The binder covers a patch of strands and loops on a sulfur carrier protein from Alphaproteobacteria, where exposed nonpolar side chains lie beside charged ones and lead toward the C-terminal tail. It is a helical minibinder of 94 residues that meets this surface with its first and third helices.

Target sequence: MQIDLNGQPTVTLAATLAQLIAERGLDAASVATAVNGEFVPRGLRDGTALTPGTRIEILSPMQGG

Starting binder sequence: SAAQFARLVRSLRRIAMKLIRKFAEKTGGKFDEFVEKLKKAVERLVKELRAADKAGRIRITAMLIEIQFTLGDGLQGKISPEETARRIRAVLAQ

All structures and effects on binding here are a prediction model's estimates, not measurements. Each trial makes one or more swaps in the parent, meaning the best design so far. Residues belong to the binder unless marked as the target's.

Q: Leu8, in helix 1, rests against target Leu59. Would a variant with glutamine in place of Leu8 be preferred over the parent?

A: No, the parent is predicted to bind better. The variant has no reliable bound pose, perhaps because a polar amide is a poor partner for the target's leucine.

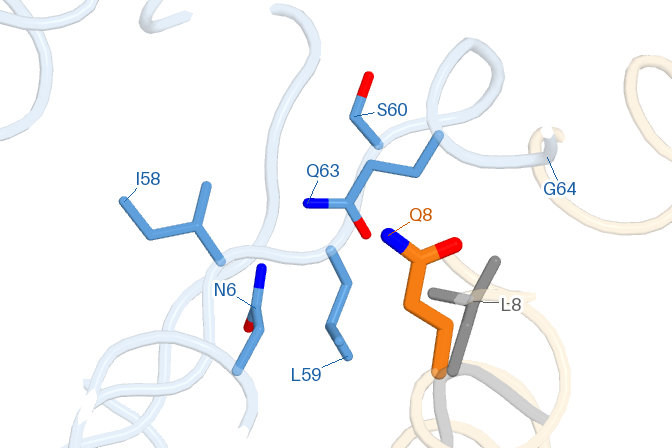
Glutamine in place of Leu8, laid onto the parent's pose near target Leu59 and Gln63, with the old side chain gray, the new one orange and target residues blue. These views use one predicted model apiece and draw its polar contacts as dashes; the text counts only contacts that most of the models share.

Q: Ile15, also in helix 1, touches target Ala34 and Phe39. Serine in place of Ile15: keep or toss?

A: Toss; predicted binding worsens. The binder cannot be placed with confidence, and small, polar serine probably leaves this greasy spot poorly covered.

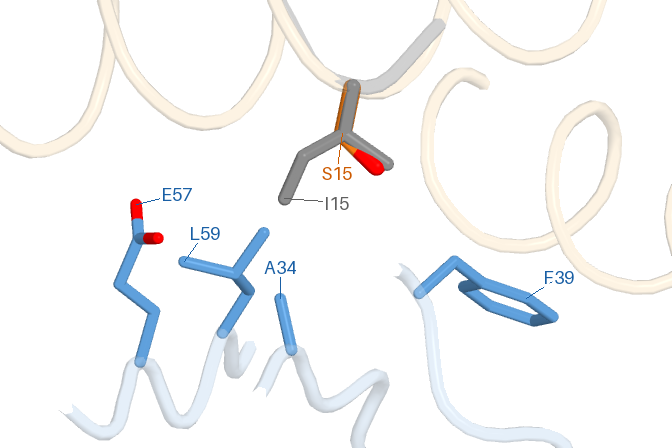
Serine in place of Ile15, laid onto the parent's pose near target Ala34 and Phe39.

Q: Gly72, in helix 3, only grazes target Phe39. Rank serine in place of Gly72 against the parent: which binds more strongly?

A: The variant is predicted to be far stronger and becomes the parent. Ser72 sits against target Phe39, and Gln68 now reaches that ring too. A small side chain probably fills a gap, and replacing flexible glycine may also steady the helix.

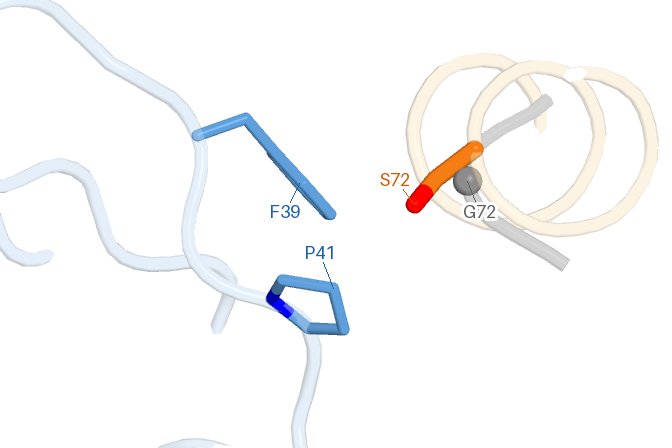
Serine in place of Gly72, with target Phe39 and Pro41.

Q: Ser72 now lies against target Phe39. Would phenylalanine in place of Ser72 be preferred for engaging the target?

A: No, the parent is expected to bind far better. Phe72 touches target Phe39 and Pro41, but Gln76 loses its contact with that proline. The ring may be too bulky to let the helix settle.

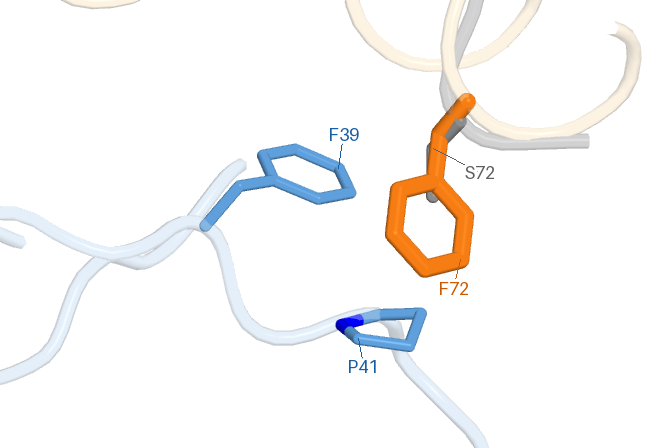
Phenylalanine in place of Ser72, with target Phe39 and Pro41.

Q: Ala24, in helix 1, has no lasting target contact, while Ser72 meets target Phe39. Lysine in place of Ala24 with glycine in place of Ser72: keep or toss?

A: Toss; computed binding worsens greatly. Lys24 finds no steady partner, and Gly72 scarcely reaches target Phe39. Gln68 parts from that ring and Ile58 from target Met62, though Arg57 picks up target Gly64. Glycine is the likelier cause, given its earlier direct comparison with serine.

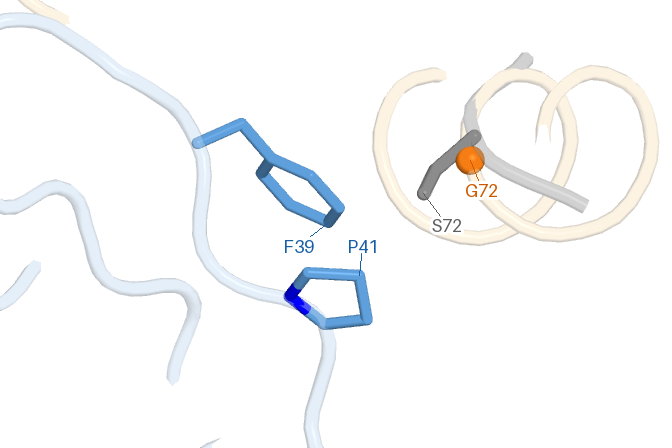
Glycine in place of Ser72, with target Phe39 and Pro41.

Q: Leu8 touches target Leu59, and Ile65, in helix 3, nestles among target Ala32, Leu59, Ser60 and Pro61. How does tyrosine in place of Leu8 with methionine in place of Ile65 rank against the parent?

A: The parent binds far more strongly in the prediction, and no dependable pose emerges for the variant. Either new shape could upset the fit around target Leu59, and this trial cannot separate them.

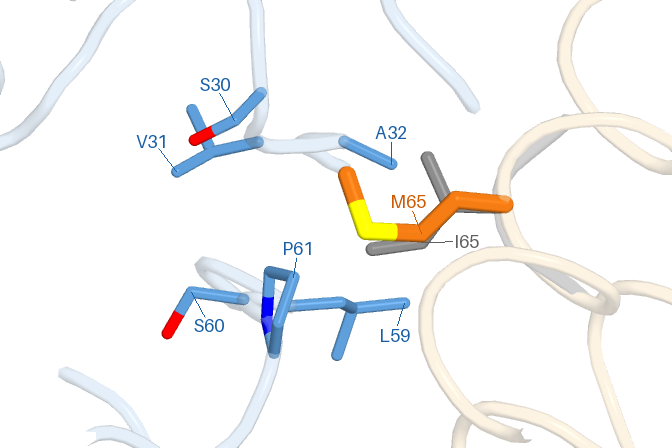
Methionine in place of Ile65, laid onto the parent's pose near target Ala32, Leu59 and Pro61.

Q: Gln4, early in helix 1, just brushes target Gln8. Would asparagine in place of Gln4 be preferred?

A: No; neither is predicted to bind better, so the parent stays. The shorter amide brushes the same residue, suggesting that little depends on this contact.

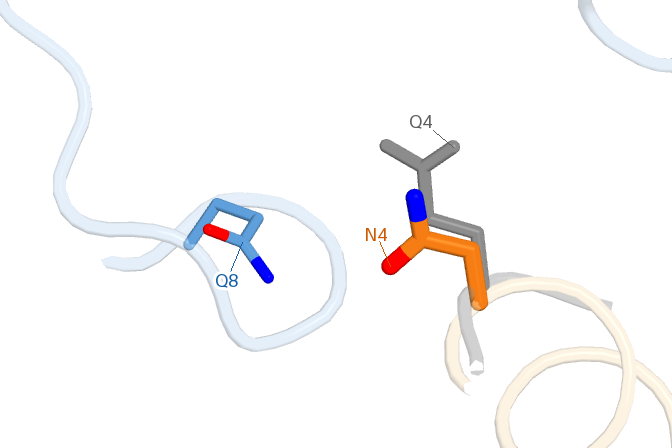
Asparagine in place of Gln4, with target Gln8.

Q: Ile65 occupies the space by target Ala32, Leu59, Ser60 and Pro61. Tyrosine in place of Ile65: keep or toss?

A: Toss; modelled binding is much worse, with no trustworthy pose. A space that suits compact isoleucine probably cannot take a large ring tipped with a hydroxyl.

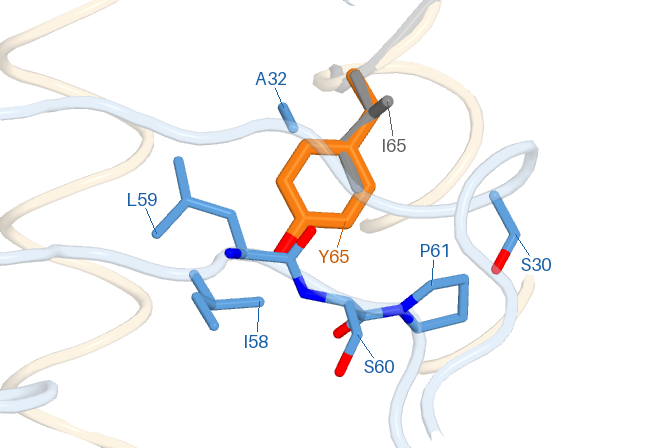
Tyrosine in place of Ile65, laid onto the parent's pose near target Ala32, Leu59 and Pro61.

Q: Phe69, in helix 3, contacts target Val31, Ala32, Phe39 and Arg42. Which binds more strongly, the parent or a variant with methionine in place of Phe69?

A: The parent, by a wide predicted margin. The variant's placement is uncertain. Methionine is also nonpolar, so what is missing may be the flat, rigid shape of a ring.

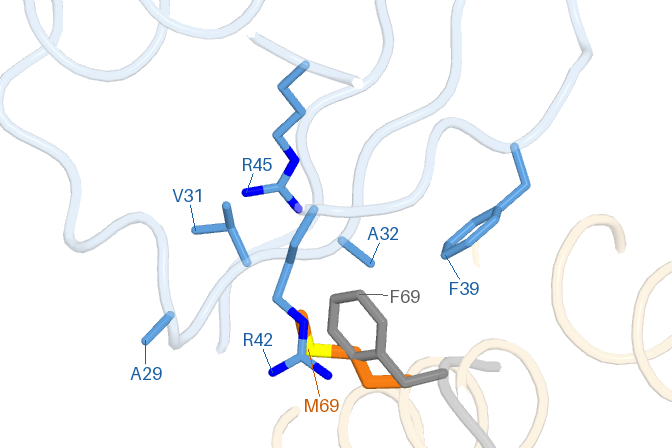
Methionine in place of Phe69, with target Val31, Ala32, Phe39 and Arg42.

Q: Ser11, in helix 1, hydrogen-bonds to target Glu57 and touches target Leu59. Would glutamine in place of Ser11 be preferred?

A: No, the parent is computed to bind far better, and the variant finds no convincing pose. Glutamine can form hydrogen bonds too, but is probably too long for such close quarters.

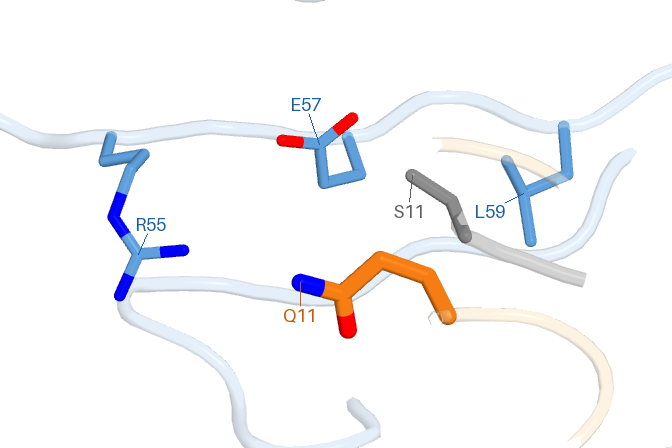
Glutamine in place of Ser11, with target Arg55, Glu57 and Leu59.

Q: Arg14, in helix 1, forms a salt bridge with target Glu57 while lying near the like charge of target Arg55. Ile15 covers target Ala34 and Phe39. Asparagine in place of Arg14 with aspartate in place of Ile15: keep or toss?

A: Toss; predicted binding falls sharply, leaving no clear pose. Losing the salt bridge and putting a charge on a nonpolar patch could each outweigh any relief from repulsion, but neither swap is tested alone.

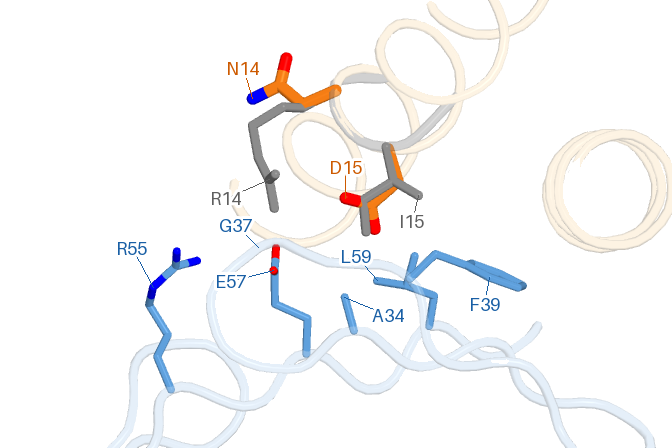
Asparagine in place of Arg14 and aspartate in place of Ile15, laid onto the parent's pose near target Ala34, Phe39, Arg55 and Glu57.

Q: In helix 3, Ile58 leans on target Pro61 and Met62, and Phe69 on target Val31, Ala32, Phe39 and Arg42. How does phenylalanine in place of Ile58 with tyrosine in place of Phe69 rank against the parent?

A: The variant is predicted to be stronger, and both swaps carry forward. Both positions keep their contacts, and Tyr69 adds hydrogen bonds to the target's Val31 backbone and Arg45. Elsewhere, Lys18 bonds to the backbone of target Gly37, and Lys54 meets target Gly65. The new bonds may help, as may the larger surface of Phe58, so neither swap gets sole credit.

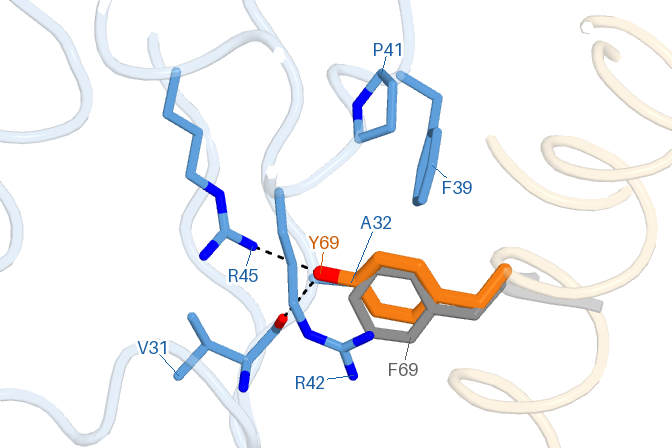
Tyrosine in place of Phe69, with target Val31, Phe39, Arg42 and Arg45.

Q: Phe58 lies against target Pro61 and Met62. Would tyrosine in place of Phe58 be preferred?

A: No; predicted binding is about equal, and Phe58 stays. Tyrosine touches the same residues, so its hydroxyl seems to add little.

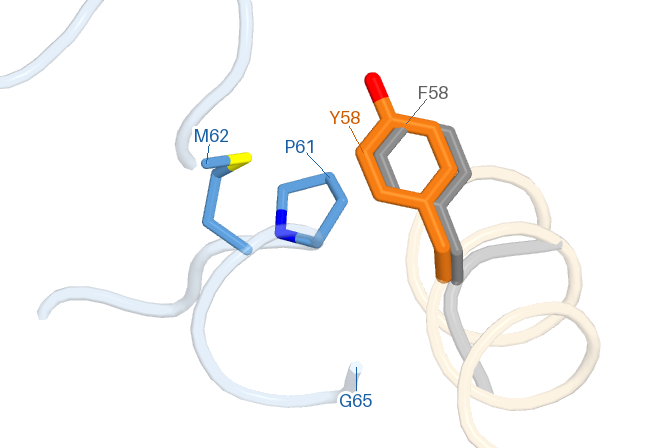
Tyrosine in place of Phe58, with target Pro61 and Met62.

Q: Tyr69 touches target Val31, Ala32, Phe39 and Arg42, with hydrogen bonds to the target's Val31 backbone and Arg45. Histidine in place of Tyr69: keep or toss?

A: Keep; predicted binding improves, making this the parent. His69 retains only the bond to the target's Val31 backbone and the contact with target Phe39. The contacts alone do not explain the gain, though a smaller polar ring may make that bond with less strain.

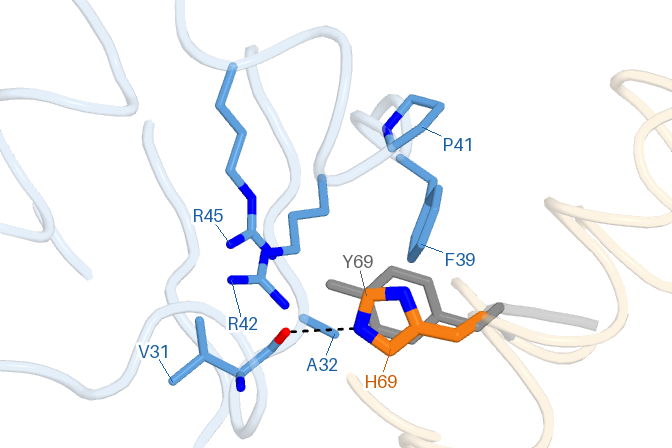
Histidine in place of Tyr69, with target Val31, Phe39 and Arg45.

Q: Gln76, in helix 3, rests on target Pro41. Rank isoleucine in place of Gln76 against the parent: which binds more strongly?

A: Neither; they look equivalent in the prediction, and Gln76 stays. Ile76 meets the same proline, while His69 gains a contact with target Arg42. Either side chain apparently offers enough surface here.

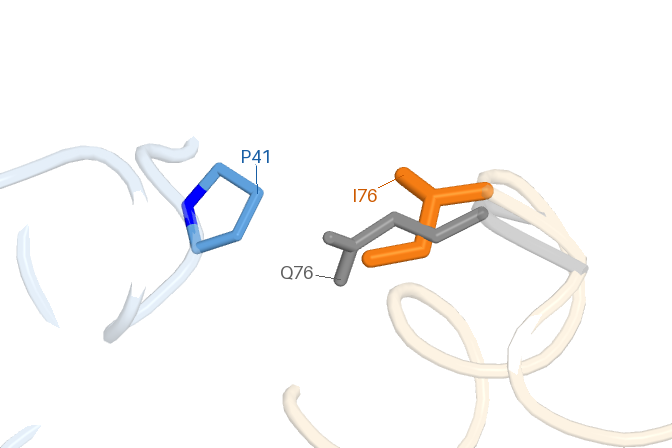
Isoleucine in place of Gln76, with target Pro41.

Q: Ala41, in helix 2, makes no consistent contact with the target. Would glycine in place of Ala41 be preferred?

A: No; the two are expected to bind about equally, and the parent stays. Gly41 has no steady target partner either, which probably explains the indifference.

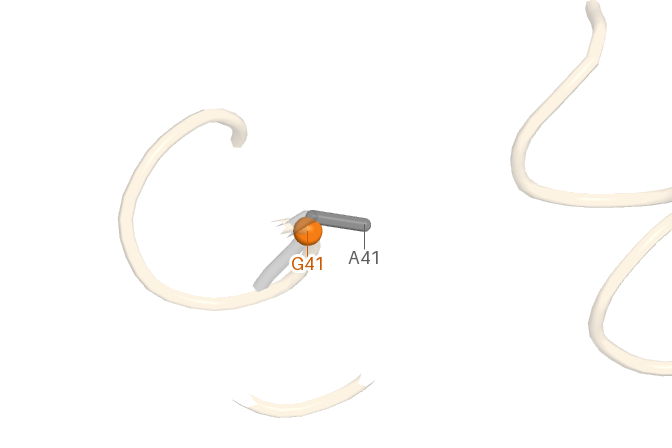
Glycine in place of Ala41, with no target residue near enough to draw.

The best design overall carries serine in place of Gly72, phenylalanine in place of Ile58 and histidine in place of Phe69. It is predicted to bind far better than the starting design, with a confidently modelled interface.

Final binder sequence: SAAQFARLVRSLRRIAMKLIRKFAEKTGGKFDEFVEKLKKAVERLVKELRAADKAGRFRITAMLIEIQHTLSDGLQGKISPEETARRIRAVLAQ

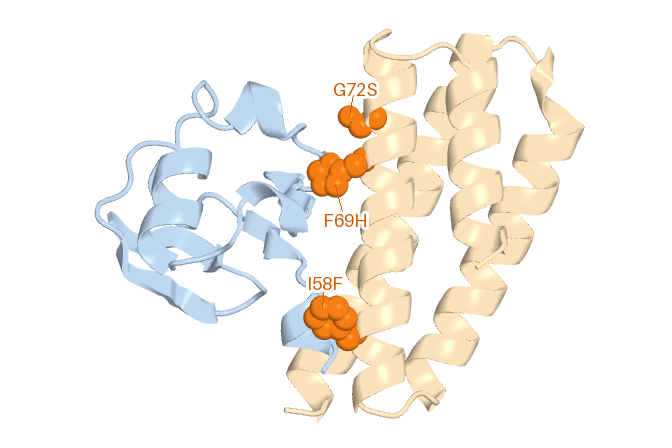
The whole final complex, with the target pale blue, the binder pale orange and side chains that differ from the start as orange spheres.

Against this target, the predictions favor closely fitting nonpolar side chains: Leu8 and Ile65 around target Leu59, and Ile15 on target Phe39. They favor small serines at position 11, bonding to target Glu57, and position 72, against target Phe39. Position 69 does best with a ring that can hydrogen-bond to the backbone of target Val31, especially histidine. Arg14 keeps a salt bridge to target Glu57, as do Lys18 and Lys22 to target Glu38, though no trial isolates their worth.

Position 58 accepts phenylalanine or tyrosine, position 76 accepts glutamine or isoleucine, and the swaps at 4 and 41 matter little. The predictions argue against polar replacements at 8 and 15, bulky ones at 11, 65 and 72, glycine at 72 and methionine at 69.